A small helical binder against a greasy strand with a charged rim

The problem at this site is mixed chemistry. The target offers a stretch of exposed β-strand where greasy and aromatic side chains sit beside glutamines and basic residues, with a loop at one edge. A binder has to cover the nonpolar part without stranding the polar and charged groups around it. The target is the FlgD/Vpr Ig-like domain-containing protein, from the FCB group of bacteria, and the binder is an 89-residue minibinder built from four helices. Every structure and every effect on binding described here was computed by a structure prediction model; nothing was measured.

Target sequence: MAAKIAAAQPESAFLYPAAPNPFNSSVQIRFGLPSETSVELSVYNVLGQRVRVLPNQLRPAGIHRVPWDGLNDAGLSAASGVYFVQISTPTWQAVRKIALIR

Starting binder sequence: DMEEVAKAAEEVAKAPPGSDEMMLKILELAKKLNKVKENNPGNLAEAASRLIKVVSALAKATDGQSPDVDEILAEMLKELRKLLKAANQ

Folding the sequences together gives this model.
Amino acid sequence: MAAKIAAAQPESAFLYPAAPNPFNSSVQIRFGLPSETSVELSVYNVLGQRVRVLPNQLRPAGIHRVPWDGLNDAGLSAASGVYFVQISTPTWQAVRKIALIR
Amino acid sequence: DMEEVAKAAEEVAKAPPGSDEMMLKILELAKKLNKVKENNPGNLAEAASRLIKVVSALAKATDGQSPDVDEILAEMLKELRKLLKAANQ
């Protein structure tokens, strides 16, 4: 058994391209963590207004996938358009641009 | 704080066009401008709103090969100067 192969654990934090992009119903936000850390995911529109906050939570090292269903914090459909997905940890942040097509 | 806004705008302009760095800096600038708009009355809020509109156009540009990126950056700096002028009144 090749138990020493650590292919599932990234060496650094990374925000992968979201998929599908563009999306019409749900998009997978994918990121890698090299160690356990607290993670906040937020969605902003291009005006810099926060549309959705996914709860901050402690996540283990590894590859993570979190869906965004295209709904704002009030549970209402976000408009078609360009959005930013931002990931933040205490020591790192990154952003990806996504397009919602309704 | 206008110093923070000006620094954020400079970082957008210096970032490689179409890069992940540029997108992060655009979002950071947009957030700061929303705080200016929310926390200030009248002419400063209006100036912040005009700059937010230009920054949103920059955010919508798909990559650094867009012929509009340099023009949008020039407009951003022009609107930044108007915002800074409004803040000195």

On the target, Y44, V82, F84 and V95 supply nonpolar surface, Q86 and Q93 are polar, and R96 and K97 carry positive charge. V46 to Q49 form the loop. The starting binder meets this surface with helices 2 and 3. L24, I26 and L27 of helix 2 cover the strands, D20 forms a salt bridge with target R96, and I52, S56 and A59 of helix 3 reach the loop and its surroundings. Each candidate below changes one residue of the reference, which is the best design so far.

Can helix 3 use a small hydroxyl near the target's lysine? The replacement is A61→S, at a binder position that only grazes target K97. Predicted affinity is essentially unchanged, and the reference stays. S61 makes no lasting contact with the target, so the added polarity probably has nothing to work on.

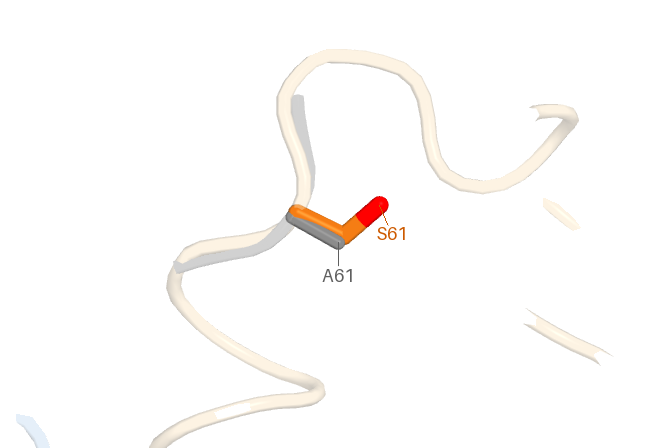
Close-up of A61→S, with the old side chain in gray, the new one in orange and any target residues in blue; none is close enough to be drawn. The close-ups each come from a single predicted structure, whose polar contacts are dashed; the description keeps to bonds found in a majority of the models.

What if the polar residue facing the loop becomes greasy? In the reference, the side chain of binder N34 hydrogen-bonds to the backbone of target L47. The replacement is N34→L. Predicted affinity is lower, so N34 is kept. L34 rests against target Q49 instead, and a nonpolar side chain cannot replace the lost hydrogen bond, which is a likely reason for the drop.

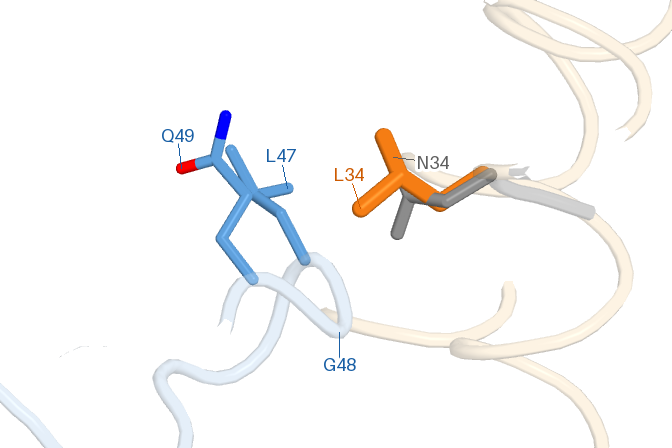
Close-up of N34→L beside target L47, G48 and Q49.

Would an aromatic ring cover the strand better than leucine? Binder L24, on helix 2, lies against target Q93 and V95, and the replacement is L24→F. Predicted affinity is about the same, and the reference does not change. F24 touches the same two residues, while K31 elsewhere on the binder loses a hydrogen bond to target Y44. Both side chains are nonpolar, which may be why the swap matters so little.

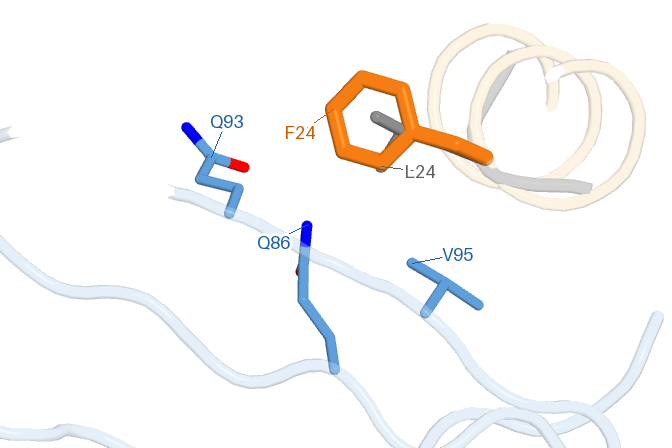
Close-up of L24→F beside target Q86, Q93 and V95.

Could a different polar side chain serve at the loop? This candidate returns to N34 and its hydrogen bond to the L47 backbone, with the replacement N34→H. Predicted affinity holds level, and N34 stays in the reference. H34 loses that hydrogen bond and sits against target Q49, and K31 again loses its bond to Y44. Histidine keeps some polarity where leucine had none, which may explain the milder result.

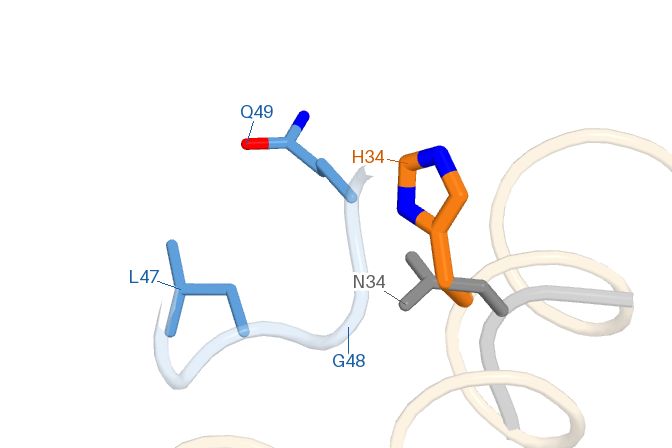
Close-up of N34→H beside target L47, G48 and Q49.

Does a residue away from the interface matter? Binder A6, on helix 1, has no lasting contact with the target, and the replacement is A6→E. Predicted affinity is higher, so this candidate becomes the reference and E6 is carried forward. E6 does not touch the target either, so the contacts leave the gain unexplained.

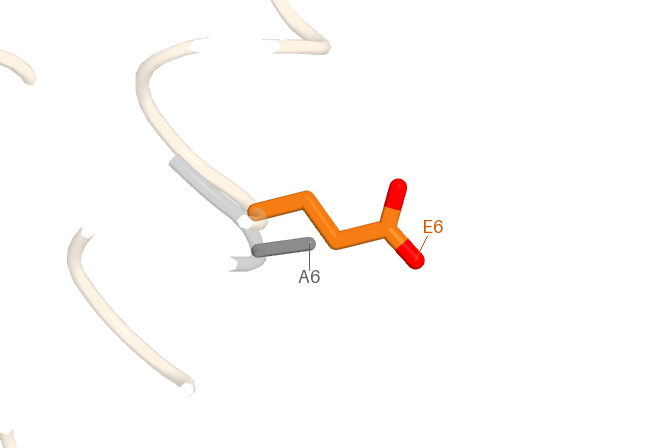
Close-up of A6→E, with no target residue close enough to be drawn.

Are lysine and arginine interchangeable at position 31? Binder K31 lies along target Y44 and hydrogen-bonds to Q86. The replacement K31→R keeps the positive charge but is bulkier. Predicted affinity is much lower, and K31 is retained. R31 shows the same two contacts, so they do not account for the loss; the larger head group may simply fit less comfortably.

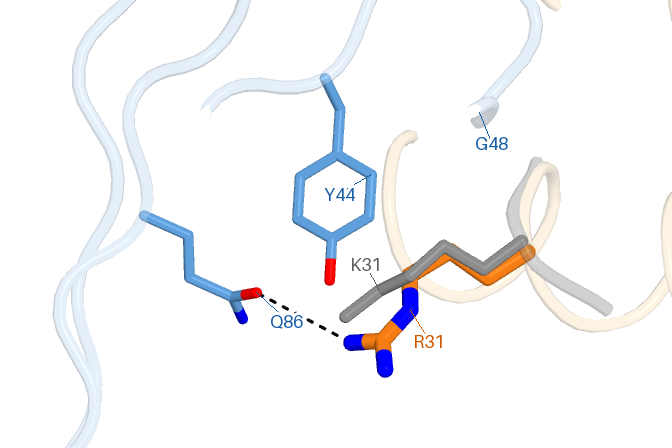
Close-up of K31→R beside target Y44, G48 and Q86.

Can the center of helix 2 take a ring? Binder L27 nestles among target Y44, F84 and Q86, and the replacement is L27→F. Predicted affinity falls by a large margin, so L27 remains. F27 still meets Y44 and F84 but trades Q86 for V95, and two hydrogen bonds to target K97, from T62 and from the backbone of A59, disappear. The flat, wider ring is probably a poor substitute for leucine here.

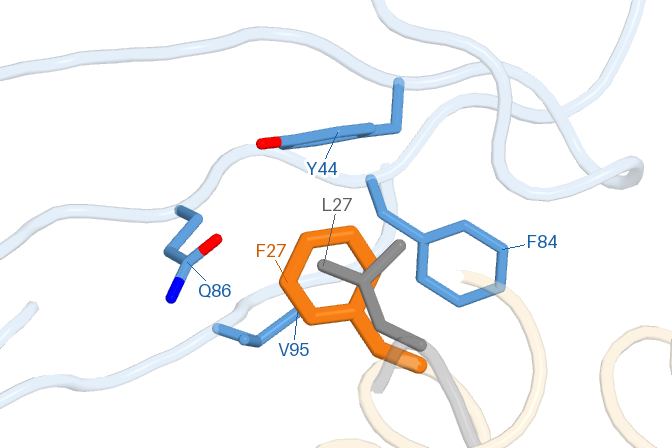
Close-up of L27→F beside target Y44, F84, Q86 and V95.

What does a negative charge do in the same place? The replacement is L27→D, again removing the leucine that touches Y44, F84 and Q86. Predicted affinity is much lower, and the reference stands. The model no longer places the binder with any confidence, so no new contacts can be read. An acid among nonpolar side chains pays a heavy price for losing water, a likely cause.

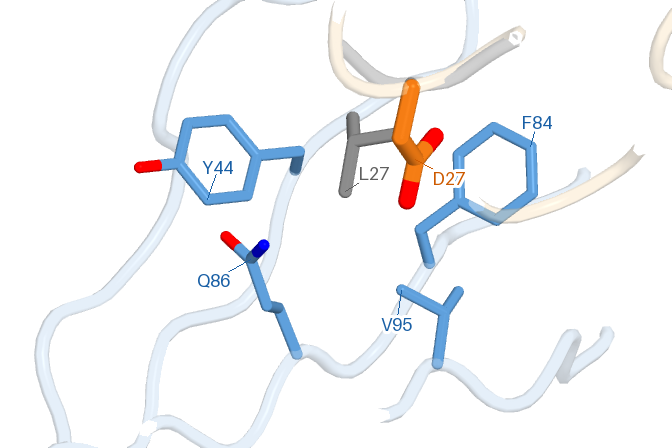
Close-up of L27→D, laid onto the earlier design's pose, beside target Y44, F84, Q86 and V95.

Does the shape of a greasy side chain matter near the basic residues? Binder M23 touches target F84 and K97, and the replacement is M23→L. Predicted affinity is much higher, so L23 joins E6 in the reference. The whole binder also settles differently on the target. L23 now meets V95, L24 adds A94, N34 adds G48, and D68 of helix 4 reaches K97, while I52, S56 and A59 of helix 3 let go of the loop. The gain probably belongs to this new arrangement as a whole rather than to one leucine contact.

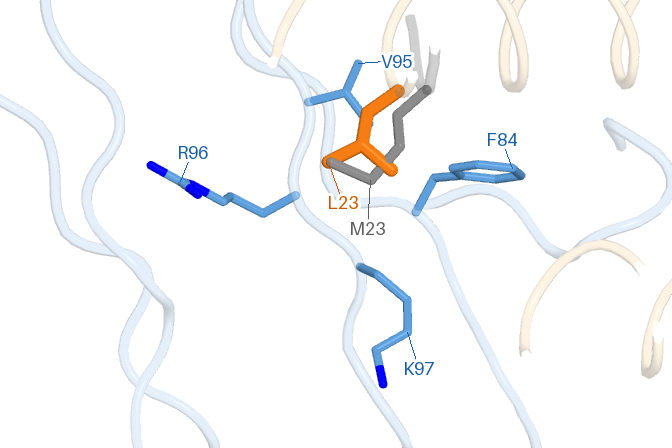
Close-up of M23→L beside target F84, V95, R96 and K97.

With the binder in its new position, can helix 3 become greasier? Binder T62 has no lasting contact with the target, and the replacement is T62→V. Predicted affinity is much lower, and T62 stays. The binder moves again: V62 only brushes K97, L23 leaves V95 for K97, L24 loses A94 and I26 loses F84. New hydrogen bonds from E28 to Q86 and from N34 to the L47 backbone apparently do not compensate.

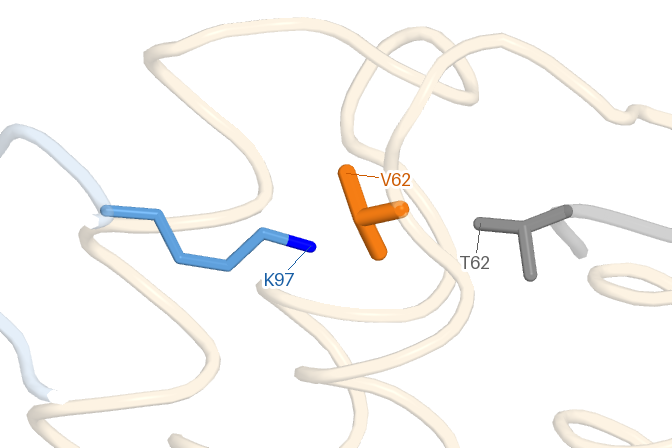
Close-up of T62→V, with the old binder laid onto the new pose, beside target K97.

How much does one carbon count? Binder I26 rests on target F84, and the replacement I26→V trims it slightly. Predicted affinity drops sharply, so I26 is kept. V26 no longer reaches the target, and the binder shifts: L24 loses A94, L27 loses V95 and N34 loses G48, while I52 returns to L47. The shorter side chain is plausibly too small to hold F84.

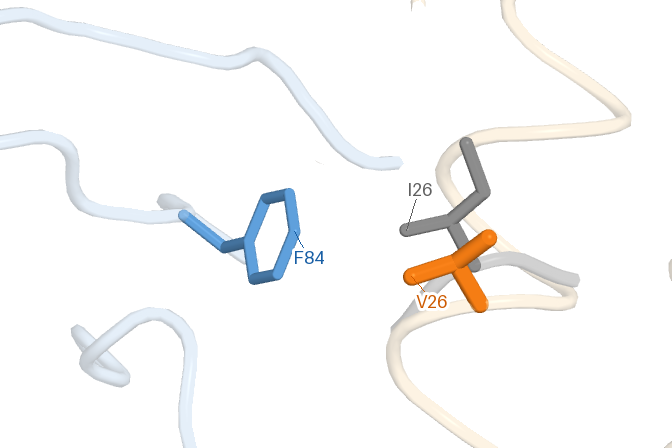
Close-up of I26→V beside target F84.

Should a glutamate beside two valines become leucine? Binder E75, on helix 4, lies against target V46 and V82, and the replacement is E75→L. Predicted affinity is far lower, and E75 stays. Although leucine looks a natural match for valines, L75 has no lasting contact. The binder moves, with L23 gaining F84 and K97 and I52 gaining L47, while L24, I26 and L27 lose A94, F84 and V95 respectively. Why this swap unsettles the pose is not clear from the contacts.

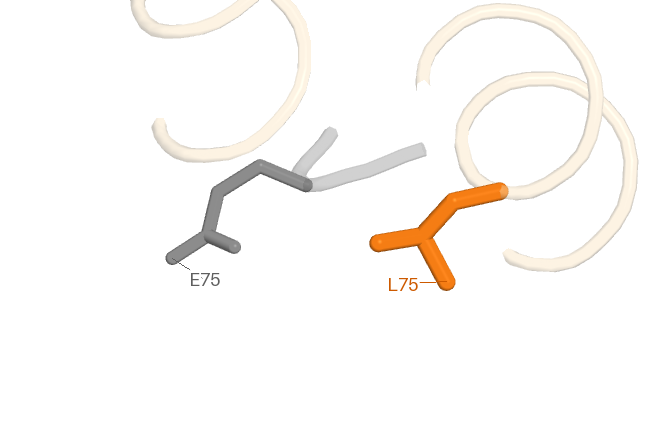
Close-up of E75→L, with the old binder laid onto the new pose and no target residue close enough to be drawn.

Does extra negative charge at the far end of helix 2 help? Binder N39 does not touch the target, and the replacement is N39→E. Predicted affinity barely moves, and the reference is unchanged. E39 makes no contact either, which fits the flat result.

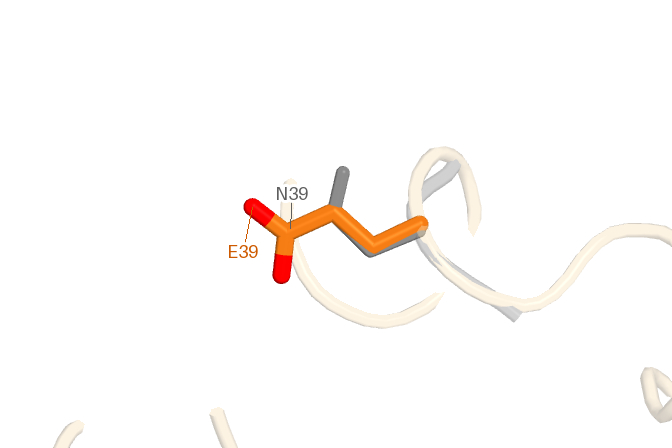
Close-up of N39→E, with no target residue close enough to be drawn.

Is the next glutamate along helix 4 easier to replace? Binder E79 lies against V46 and L47 in the target loop, and the replacement is E79→L. Predicted affinity is again much lower, so E79 remains. L79 finds no lasting partner, and the binder shifts. L23 turns to F84 and K97 and E28 bonds to Q86, but the contacts of L24 with A94, I26 with F84 and L27 with V95 are gone. Greasiness alone evidently does not secure this edge in the model.

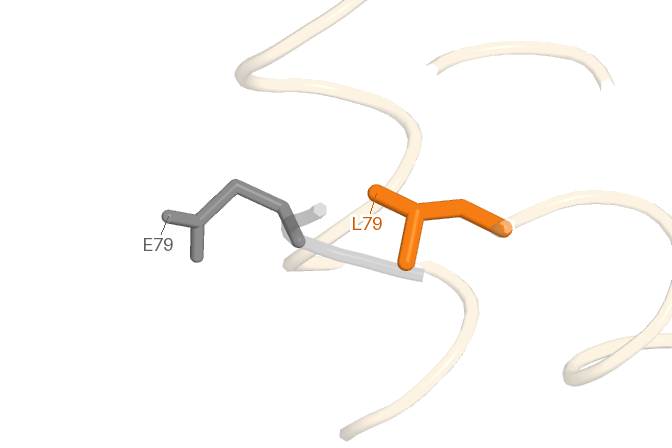
Close-up of E79→L, with the old binder laid onto the new pose and no target residue close enough to be drawn.

Can a charge be reversed on helix 2? Binder E21 has no lasting contact with the target, and the replacement is E21→K. Predicted affinity is about the same, and E21 stays in the reference. K21 is just as free of contacts, so its charge probably lies too far away to matter much.

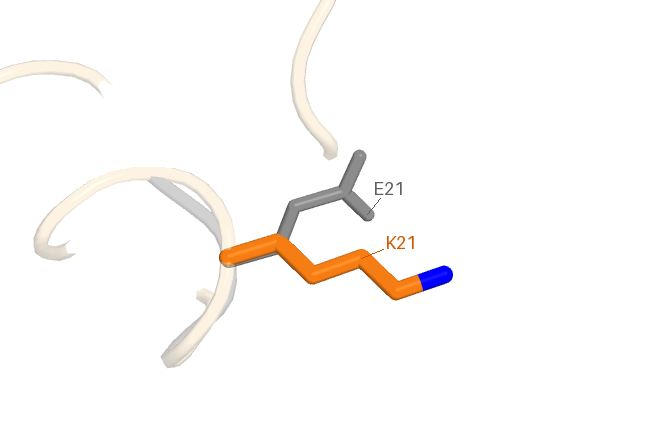
Close-up of E21→K, with no target residue close enough to be drawn.

Will a smaller greasy residue do on helix 4? Binder L80 sits against target L47, and the replacement is L80→V. Predicted affinity is much lower, and L80 is retained. V80 does not reach the target. Helix 3 comes back into play, with I52 on L47, S56 on V46 and A59 on F84, while L24, I26 and L27 lose A94, F84 and V95. Valine's shorter side chain may leave L47 uncovered.

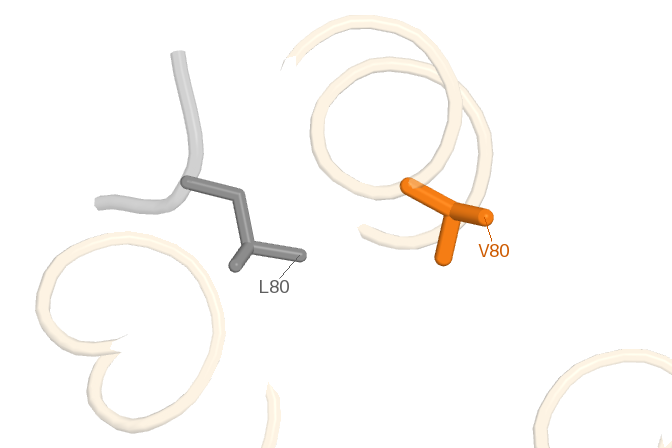
Close-up of L80→V, with the old binder laid onto the new pose and no target residue close enough to be drawn.

Does the same trimming matter at position 72? Binder I72 touches target F84 and K97 from helix 4, and the replacement is I72→V. Predicted affinity is nearly identical, so the reference stays. V72 keeps both contacts, the likely reason that little changes. L23 adds R96 and K97, and L24 loses A94.

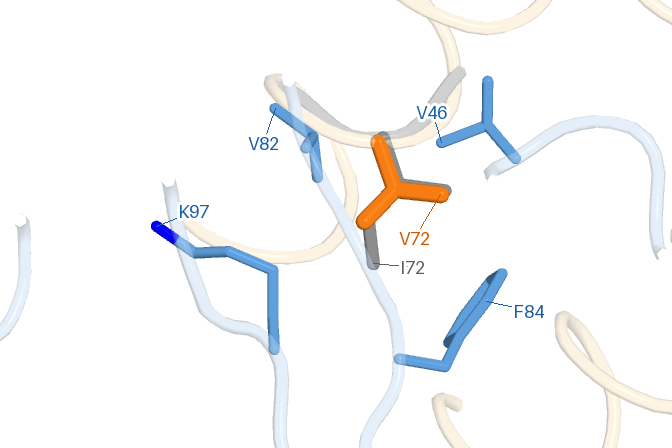
Close-up of I72→V beside target V46, V82, F84 and K97.

What is a full negative charge worth beside the lysine? Binder E71 touches target V82 and K97 and forms a salt bridge with K97. The replacement E71→Q is close in size but neutral. Predicted affinity is much lower, and E71 is kept. Q71 holds no lasting contact, and the binder shifts. K31 bonds to Y44, N34 to the L47 backbone and L23 meets K97, yet L24, I26 and L27 lose A94, F84 and V95. A neutral side chain cannot form the salt bridge, which probably contributes.

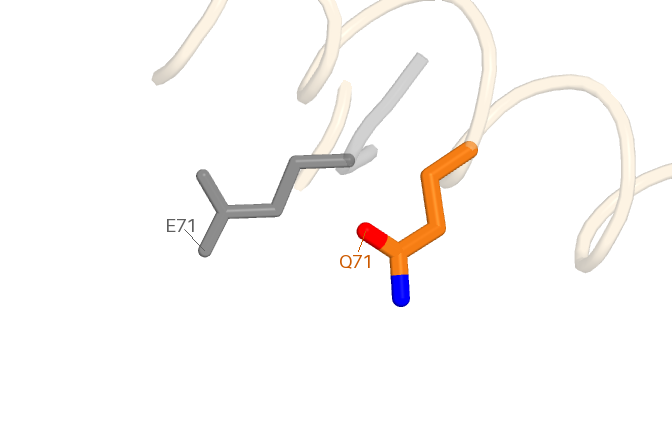
Close-up of E71→Q, with the old binder laid onto the new pose and no target residue close enough to be drawn.

Can position 72 even take a proline? I72 again starts on F84 and K97, and the replacement is I72→P. Predicted affinity is about the same, and I72 stays. P72 keeps both contacts and adds V82, while L23 gains F84, R96 and K97. In exchange, L24 loses A94, D68 loses its packing against K97 and E71 loses V82. Retained nonpolar contact may explain the tolerance, though proline often strains helices, so this result deserves caution.

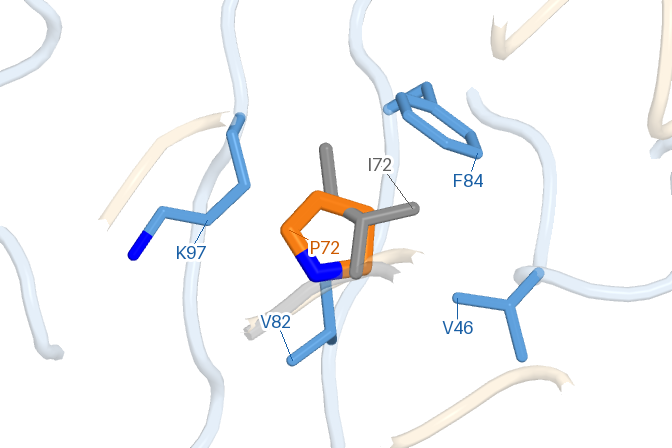
Close-up of I72→P beside target V46, V82, F84 and K97.

The overall best design carries two replacements, A6→E and M23→L, and its predicted affinity is much higher than that of the starting binder.

Best binder sequence: DMEEVEKAAEEVAKAPPGSDEMLLKILELAKKLNKVKENNPGNLAEAASRLIKVVSALAKATDGQSPDVDEILAEMLKELRKLLKAANQ

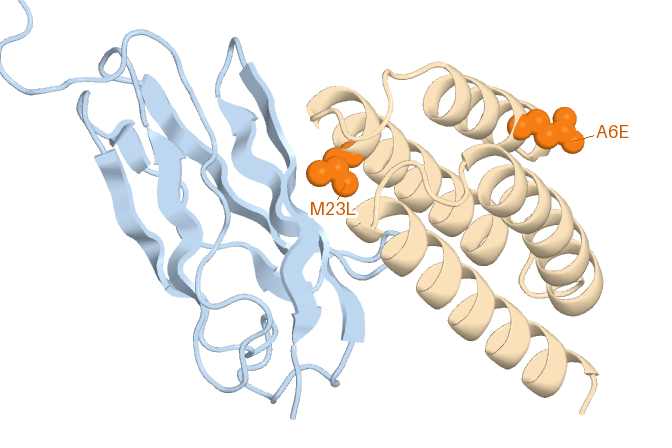
The whole complex, with the target in pale blue, the binder in pale orange and the side chains that differ from the start shown as orange spheres.

What does this target want from a binder? The predictions favor a greasy ridge on helix 2, facing Y44, F84 and V95. Position 27 wants leucine, since both phenylalanine and aspartate cost a great deal, and position 26 wants isoleucine rather than valine. Leucine at 23 is favored over methionine, though its benefit comes with a shift of the whole binder. Position 24 needs a nonpolar side chain; leucine and phenylalanine scored alike, but only in the earlier pose.

Around that ridge, polarity has its place. Lysine suits position 31, by Y44 and Q86, far better than arginine. Near the loop, position 34 accepts asparagine or histidine but not leucine, again judged in the earlier pose.

Helix 4 covers the other side. The predictions favor glutamate at 71, where it pairs with K97, and at 75 and 79, where leucine fails despite nonpolar neighbors. D68 also pairs with K97, but was never varied. Leucine at 80 is preferred to valine, while position 72 is forgiving.

The things to avoid are a charge at the center of the ridge, trimming at 26 or 80, and swapping helix 4's acids for neutral residues. Contact lists also have limits: T62→V is costly and A6→E helpful, though neither original residue touches the target in the design that was changed. Losing L24's contact with A94 is not decisive by itself either, because both replacements at 72 lose it at no predicted cost.